# Mutations in a nanobody designed against a Burkholderiaceae copper-binding protein

The starting design is a 119-residue nanobody that sits against a copper-binding protein from Burkholderiaceae, using all three CDR loops and part of its framework. All structures and binding outcomes described here are computed, and none comes from an experiment.

Target sequence: MKQIIIALVCLLSSYAIANPEWVNGEIVRIDPSRDRIVLKHEYIASIRMHAMTMPFGTSKDLNLDAYRPGDKVRFQIKVVDGTLDIAAIEKLK

Starting design: QVQLQESGGGLVQPGGSLRLSCAASGFTVSDYLMYWVRQAPEKGLEWVSTIYPRTDTTYYKDSVKGRFTVSRDNAKNTLYLQMNSLKPEDAAQYYCATTDISGDATTYRGQGTQVTVSS

Predicted complex (target, then binder):
């Protein structure tokens, strides 16, 4: 009597595997006293942001001690309280 | 509907000053990261300044520090860029911008306003 629809919806959700967006960039400056990093970044498609150099917020959970200005990186963004923060960052080889 | 409208551009001599305005509608400017970018002829888009929501925390491109001041007037829902000690290299179309209004994952900017610095 009518529970078949629920099972179909659950099956569709199993195909939602997404690769999170990674954006290439270069570190211009690290400002730990203000919890900011300045990146020269390529186009960010998820928010339609043109390539430019701008500051992004960082958290204490990001270990930036191994990073230096000039490092080529890839990073992910997140929106926190109306600001743009770094969700993840890695050096490019 | 989100809209941004820049104004206050014009022609000035080197060393002069201009104040740009960015009138916003459809959102509250103090709730979002707001920034200024510029584009000169035959050049890429260049970030100028950022002001963070709910604080007076600001960032500037190194070449404009001490000369430019970003601010907002929350009662008028308007962003400003005060530009002092203008140089020929500051001549550009200036845009205000914001991103991710109401979680819509998009970047908004206005039509821009032209700043010309005569030598």
């Amino acid at each position: 009597m009518k529970q078949i629809i629920i099972a179909l919806v659950c099956l569709l959700s199993s195909y939602a595997i997404a690769n999170p967006e990674w954006v290439n960039g270069e570190i211009v400056r690290i400002d730990p006293s203000r919890d900011r990093i300045v990146l020269k970044h390529e186009y960010i498609a998820s928010i339609r942001m043109h390539a430019m150099t701008m500051p992004f917020g960082t958290s204490k959970d990001l270990n930036l001690d191994a990073y230096r200005p000039g490092d080529k990186v890839r990073f992910q963004i997140k929106v926190v309280d109306g600001t743009l923060d770094i969700a993840a960052i890695e050096k490019l080889k | 509907q989100v809209q941004l409208q820049e104004s206050g551009g014009g022609l000035v001599q080197p060393g002069g000053s201009l104040r740009l305005s960015c009138a916003a509608s459809g959102f509250t400017v103090s709730d979002y990261l707001m920034y200024w970018v510029r584009q000169a002829p035959e050049k890429g888009l260049e970030w100028v300044s950022t002001i963070y929501p709910r604080t007076d925390t600001t960032y500037y491109k190194d070449s404009v520090k001490g000369r430019f001041t970003v601010s907002r007037d929350n009662a008028k829902n308007t962003l400003y860029l005060q530009m002092n000690s203008l140089k020929p290299e500051d001549a550009a179309q200036y845009y205000c911008a914001t991103t991710d209004i109401s979680g819509d994952a998009t970047t908004y900017r206005g039509q821009g306003t032209q700043v010309t610095v005569s030598s």

Numbering runs sequentially along each chain, without an antibody scheme, and every mutation is in the binder. Binder Y35, V37, L45 and W47 cover the target's methionine-rich stretch from M49 to P55, while CDR2 reaches target R34, R36, P55, D81 and T83. Main-chain hydrogen bonds join binder L33 to target G82 and binder T107 to target I47. Each step is compared with the template, the best design up to that point.

## Y52->W/T99->V/T107->P

Binder Y52 hydrogen-bonds to target R36 and touches T83, T99 rests on target I47 and L84, and T107 bonds to the target's I47 backbone. Predicted affinity increases greatly, and this variant becomes the template. W52 spans target R36, P55, F56, G57 and T83, V99 meets target G82 and L84, and P107 lies against target R48. Broader nonpolar contact probably outweighs the lost hydrogen bonds, though no mutation can be credited alone.

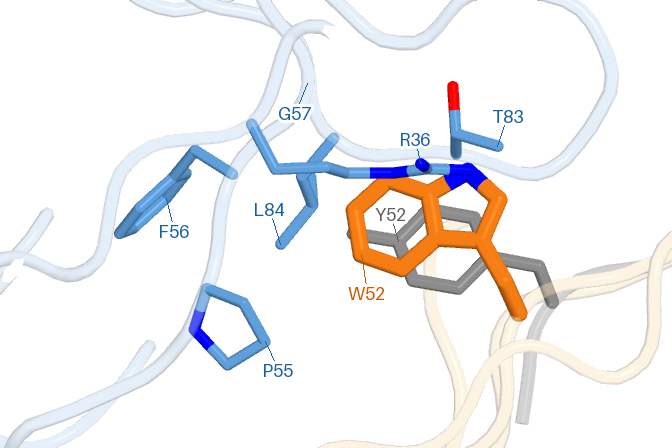
Y52->W, with the old side chain gray, the new one orange, and target residues including R36, P55 and T83 blue. The close-ups each come from a single predicted structure, whose polar contacts are dashed; the text goes by what most predictions agree on, which may be fewer bonds.

## W52->Y/D100->P

W52 lies across the target strands around P55, and D100 touches target V79. Predicted affinity is essentially unchanged, so the template stays. Y52 loses target F56 and G57 but bonds to the P55 backbone, while P100 adds target I47. These changes may offset each other.

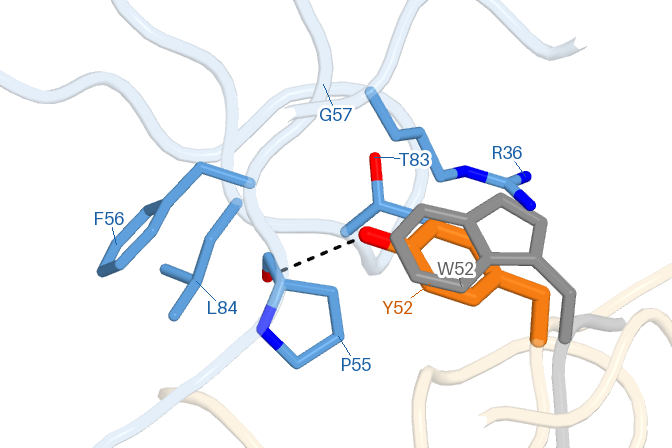
W52->Y beside target P55, F56 and G57.

## W52->Y/T106->E

The same replacement of the broadly packed tryptophan accompanies a mutation of T106, which hydrogen-bonds to target R48. Predicted affinity decreases sharply. Y52 covers less surface, and E106 hardly reaches the arginine despite its opposite charge. Both losses plausibly contribute.

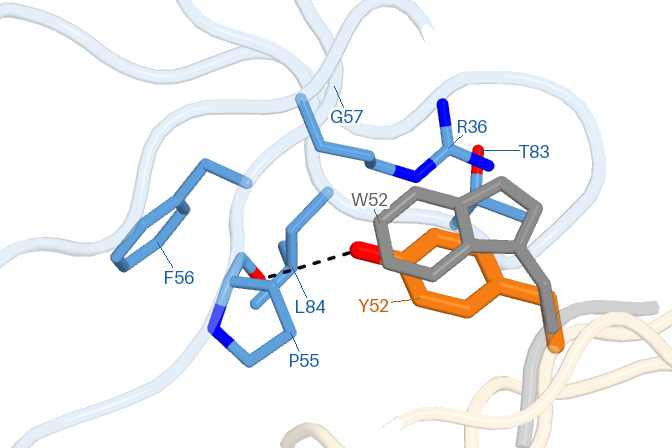
W52->Y with target R36, P55 and T83.

## I101->G

I101, in CDR3, makes no lasting contact with the target. With glycine there, predicted affinity increases, and the mutation is carried forward. G101 makes no steady contact either, but binder D104 gains a salt bridge to target R48, and A105 a main-chain bond to target I47. Glycine's flexibility may let the loop settle into this arrangement.

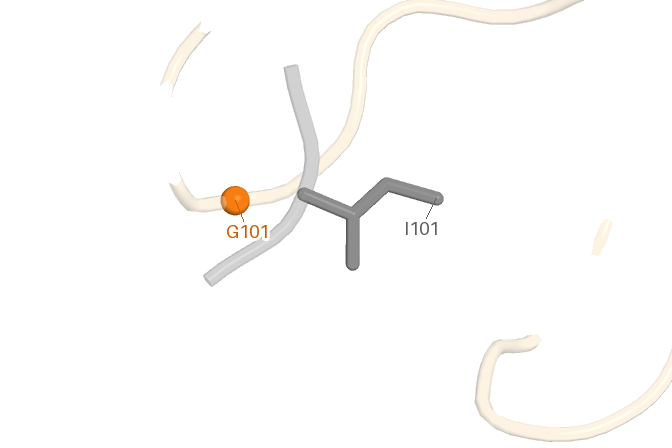
I101->G, with no target residue near enough to show.

## T55->V

T55, in CDR2, only grazes target R36. Replacing its hydroxyl with a methyl group brings a large decrease in predicted affinity. V55 is equally peripheral, so the contacts leave this unexplained.

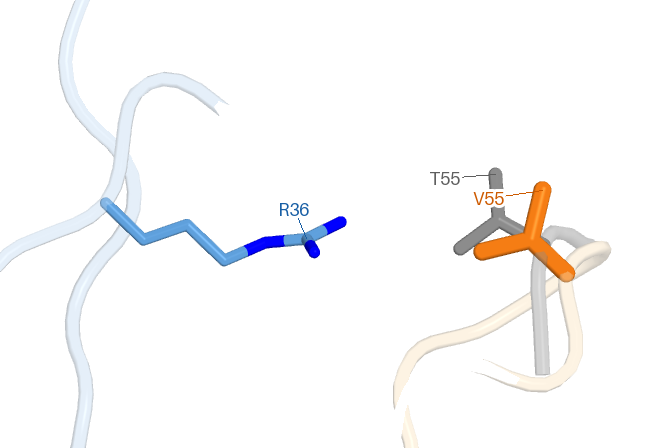
T55->V near target R36.

## R54->G/P107->F

R54 hydrogen-bonds to the backbone of target D81, and P107 now rests on target H50. Predicted affinity decreases steeply. G54 has no stable contact, F107 meets target I47 and M49, and binder Y35 and V37 lose their methionine contacts. The missing bond and disturbed packing may both matter.

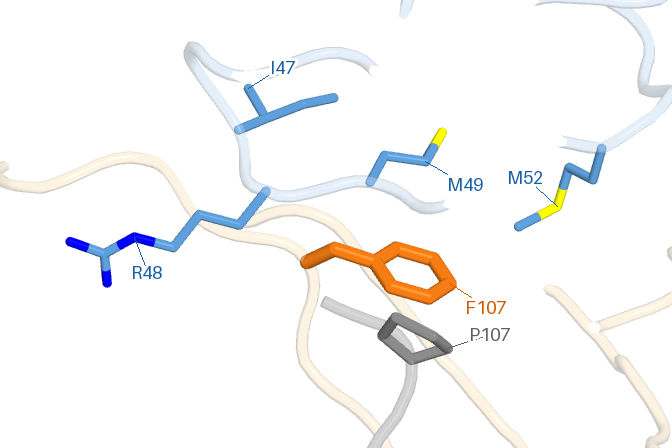
P107->F near target I47, M49 and M52, with the old binder overlaid on the new pose.

## Y59->L

Y59, in CDR2, hydrogen-bonds to target D31 and lies against target R36 and P55. Predicted affinity decreases. Leucine retains only the proline contact, probably because it lacks both a polar tip and a flat ring to lay against arginine.

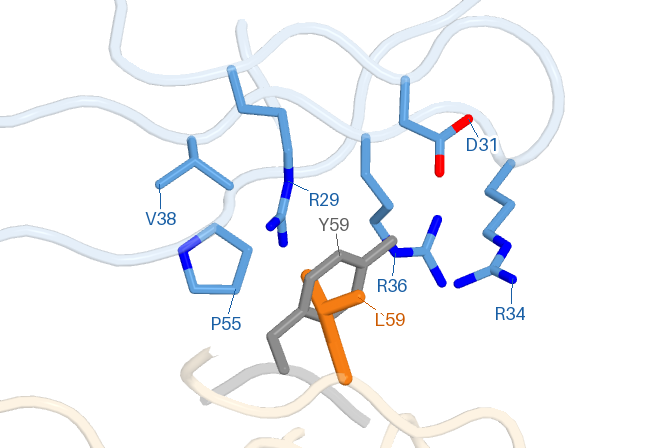
Y59->L among target D31, R36 and P55.

## D31->K/T50->Y/P107->T

Binder D31 skims target D81 and G82, T50 touches target P55, and P107 touches target H50. The combination greatly decreases predicted affinity. K31 stays peripheral, T107 bonds to target I47, and Y50 engages target T53, M54 and P55. Binder W47 loses the latter two, suggesting that the larger residue at 50 crowds it out.

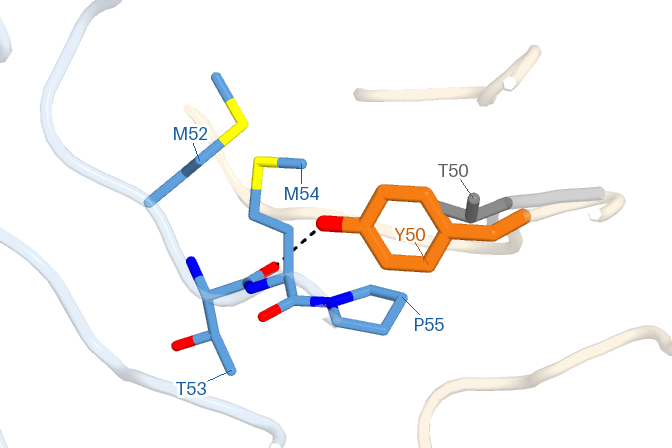
T50->Y beside target T53, M54 and P55.

## P107->E

P107, the CDR3 contact with target H50, now changes alone. Predicted affinity decreases strongly. E107 touches target M49 and bonds to the I47 backbone, while binder A105 loses its own bond there and D104 loses its salt bridge. Proline, which cannot donate a main-chain hydrogen bond, may favor the template's loop arrangement.

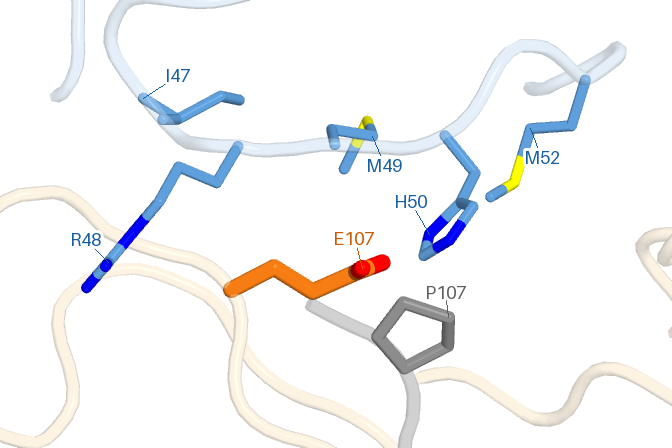
P107->E near target I47, R48 and H50, with the old binder overlaid on the new pose.

## Y32->F/P53->A/A105->L

Y32 touches target G82, P53 touches target T83, and A105 fits against target I47 and M49. A large decrease in predicted affinity follows. F32 keeps its contact, but A53 scarcely reaches the target, and L105 packs against target I47 and V79 without the main-chain bond. Either loss could be responsible.

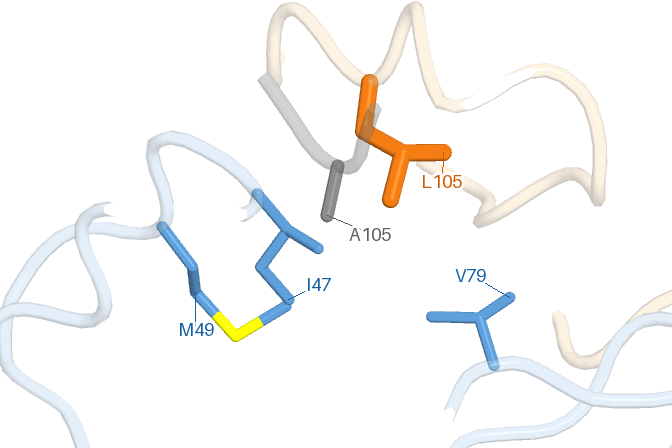
A105->L with target I47, M49 and V79.

## Y35->Q

Y35, in CDR1, lies against target M49 and M52. Predicted affinity decreases sharply. Q35 touches target M54 instead, and binder A105 loses its main-chain bond. An aromatic ring probably suits these methionines better than a polar amide does.

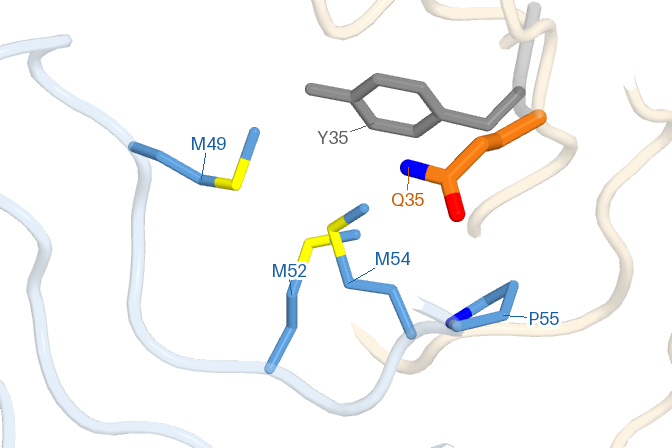
Y35->Q among target M49, M52 and M54.

## Y59->R

Arginine replaces the tyrosine that links target D31, R36 and P55. Predicted affinity decreases greatly, and no reliable pose emerges. Repulsion from target R34 and R36 is a plausible cause, but there are no dependable contacts to check.

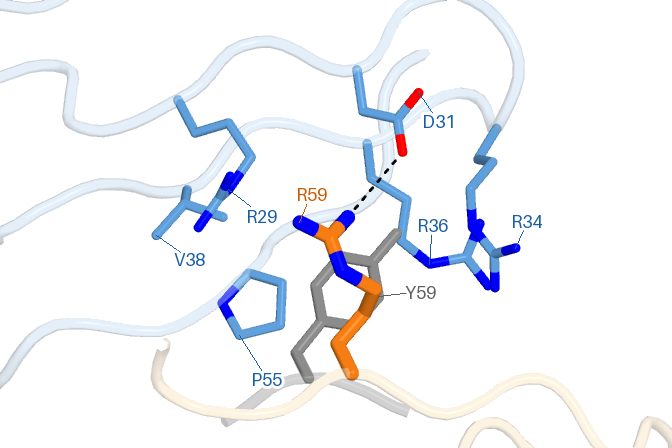
Y59->R near target D31, R34 and R36.

## L33->Q/Y59->E

L33 pairs its backbone with target G82, while Y59 contacts target D31, R36 and P55. Predicted affinity holds about level, and the template is retained. Q33 adds a bond to the target's L84 backbone, and E59 forms salt bridges with target R34 and R36. The nearby negative charge of target D31 and lost methionine packing by binder Y35 may cancel these gains.

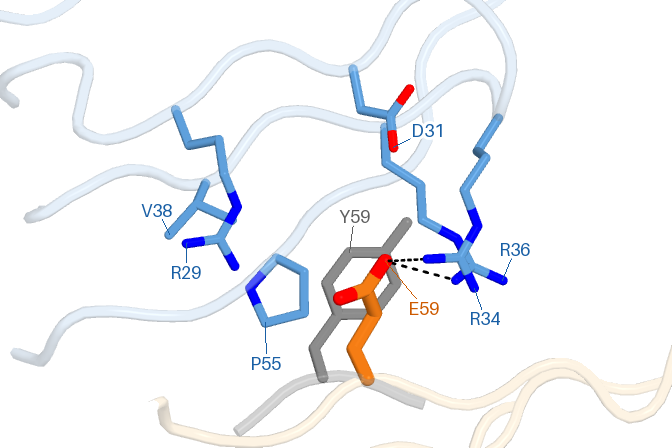
Y59->E with target D31, R34 and R36.

## Y59->F/A105->F

Y59 hydrogen-bonds to target D31, and A105 to the backbone of target I47. With two phenylalanines, predicted affinity decreases steeply. F59 lies against target R34, R36 and P55, and F105 against target I47 through M49. Both hydrogen bonds are gone, and packing apparently fails to replace them.

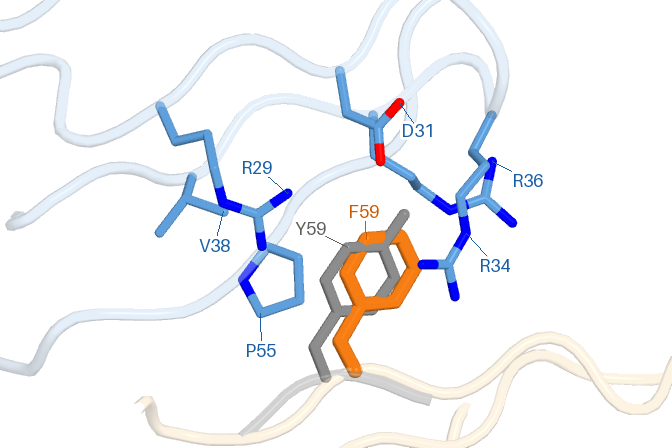
Y59->F beside target R34, R36 and P55.

## W52->Y/P107->D

W52 covers the target patch around P55, and P107 meets target H50. Predicted affinity decreases heavily, and the binder cannot be placed with confidence. Earlier steps suggest that both the smaller ring and the lost proline could contribute.

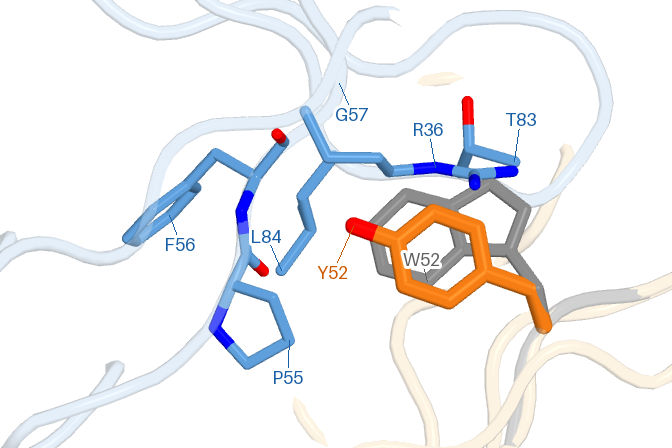
W52->Y near target R36, P55 and T83, with the variant overlaid on the template's pose.

## A105->W

A105 sits against target I47 and M49, bonded to the former's backbone. Tryptophan produces a large decrease in predicted affinity. It only brushes target I47 and R48, probably because its bulk prevents the close approach that the bond requires.

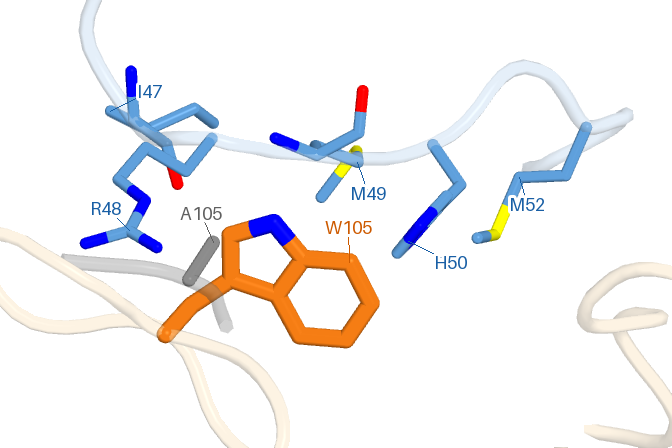
A105->W near target I47, R48 and M49.

## D31->N/Y108->A

Binder D31 lies at the fringe of target D81 and G82, and Y108 touches target H50. Predicted affinity increases, and both mutations enter the template. N31 remains marginal and A108 has no steady contact, but binder L33, T57 and Y59 gain contacts with target T83, R36 and V38, respectively. Removing a charge near target D81 or bulk from CDR3 may improve the seating, but the two effects are not separated.

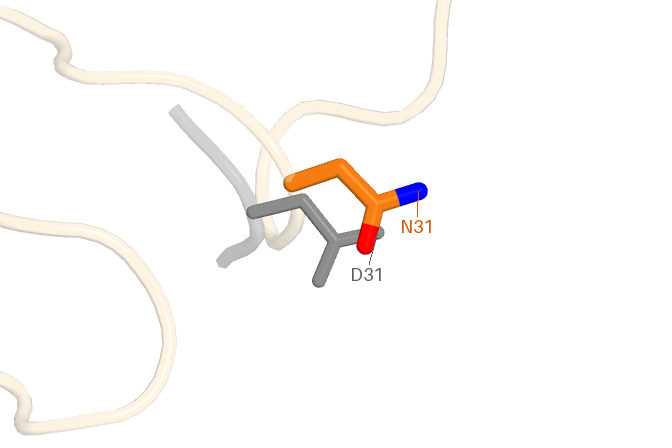
Binder D31->N, with no target residue close enough to draw.

## G103->A

G103, in CDR3, lightly touches target S46, I47 and V79. Predicted affinity stays much the same, and glycine is kept. A103 also makes only glancing contact, so the added methyl seems to matter little.

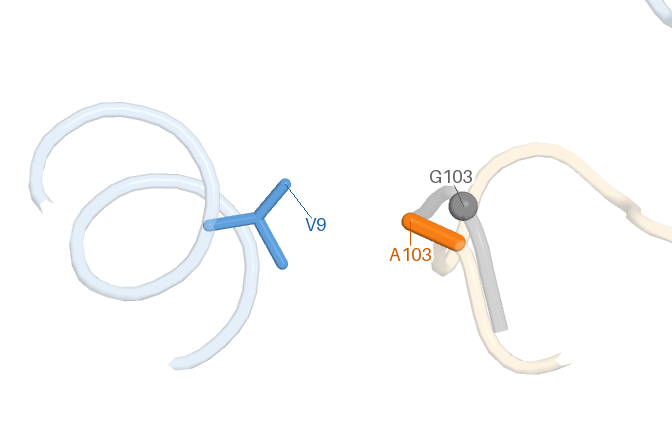
G103->A with target V9, the old binder overlaid on the new pose.

## A105->Y/T106->D

A105 bonds to and rests on target I47, while T106 grazes target I47 and R48. Predicted affinity decreases. Y105 keeps the main-chain bond but shifts its packing to target M49, and D106 forms no salt bridge with target R48. Contacts lost elsewhere by binder W47, T57 and Y59 suggest a poorer overall fit.

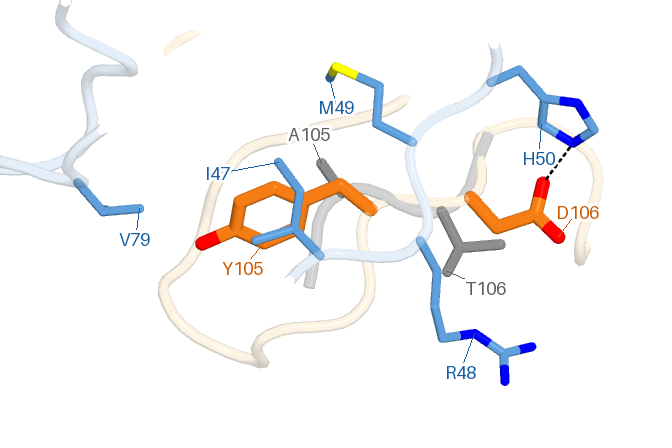
A105->Y/T106->D beside target I47, R48 and M49.

## The final design: D31->N/Y52->W/T99->V/I101->G/T107->P/Y108->A

The best design combines the three retained steps. Its predicted affinity is far above that of the start, and its interface is modelled with confidence.

Final sequence: QVQLQESGGGLVQPGGSLRLSCAASGFTVSNYLMYWVRQAPEKGLEWVSTIWPRTDTTYYKDSVKGRFTVSRDNAKNTLYLQMNSLKPEDAAQYYCATVDGSGDATPARGQGTQVTVSS

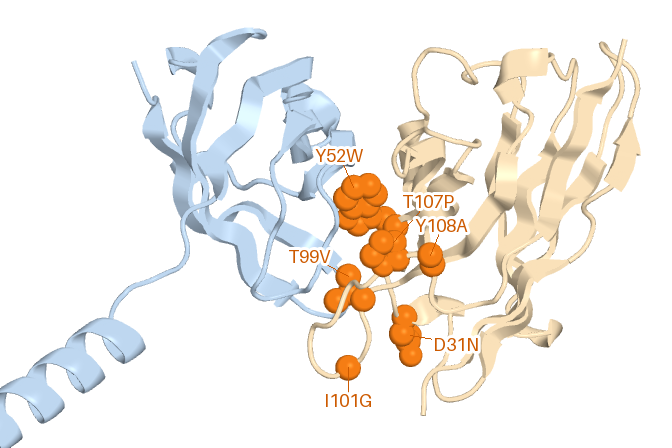
The final complex, with the target pale blue, the binder pale orange and the mutated side chains as orange spheres.

The predictions favor an aromatic, nonpolar face over the target's M49 to P55 stretch, supplied by binder Y35, V37, L45 and W47, with a small residue at 50. In CDR2, tryptophan at 52 gives broad coverage, although its benefit is never isolated. Tyrosine at 59 offers a ring to target R36 and a hydroxyl to target D31. Leucine and arginine are disfavored there, while glutamate breaks even alongside L33->Q.

In CDR3, the predictions favor valine at 99, flexible glycine at 101, small alanine at 105 and proline at 107. In that setting, binder D104 pairs with target R48, and A105 bonds to the backbone of target I47. Binder N31 and A108 are favored as a pair. The changes to avoid are bulk at 105, loss of proline at 107, glutamine at 35 and valine at 55, along with new contacts that come at the expense of the methionine packing or the backbone bonds.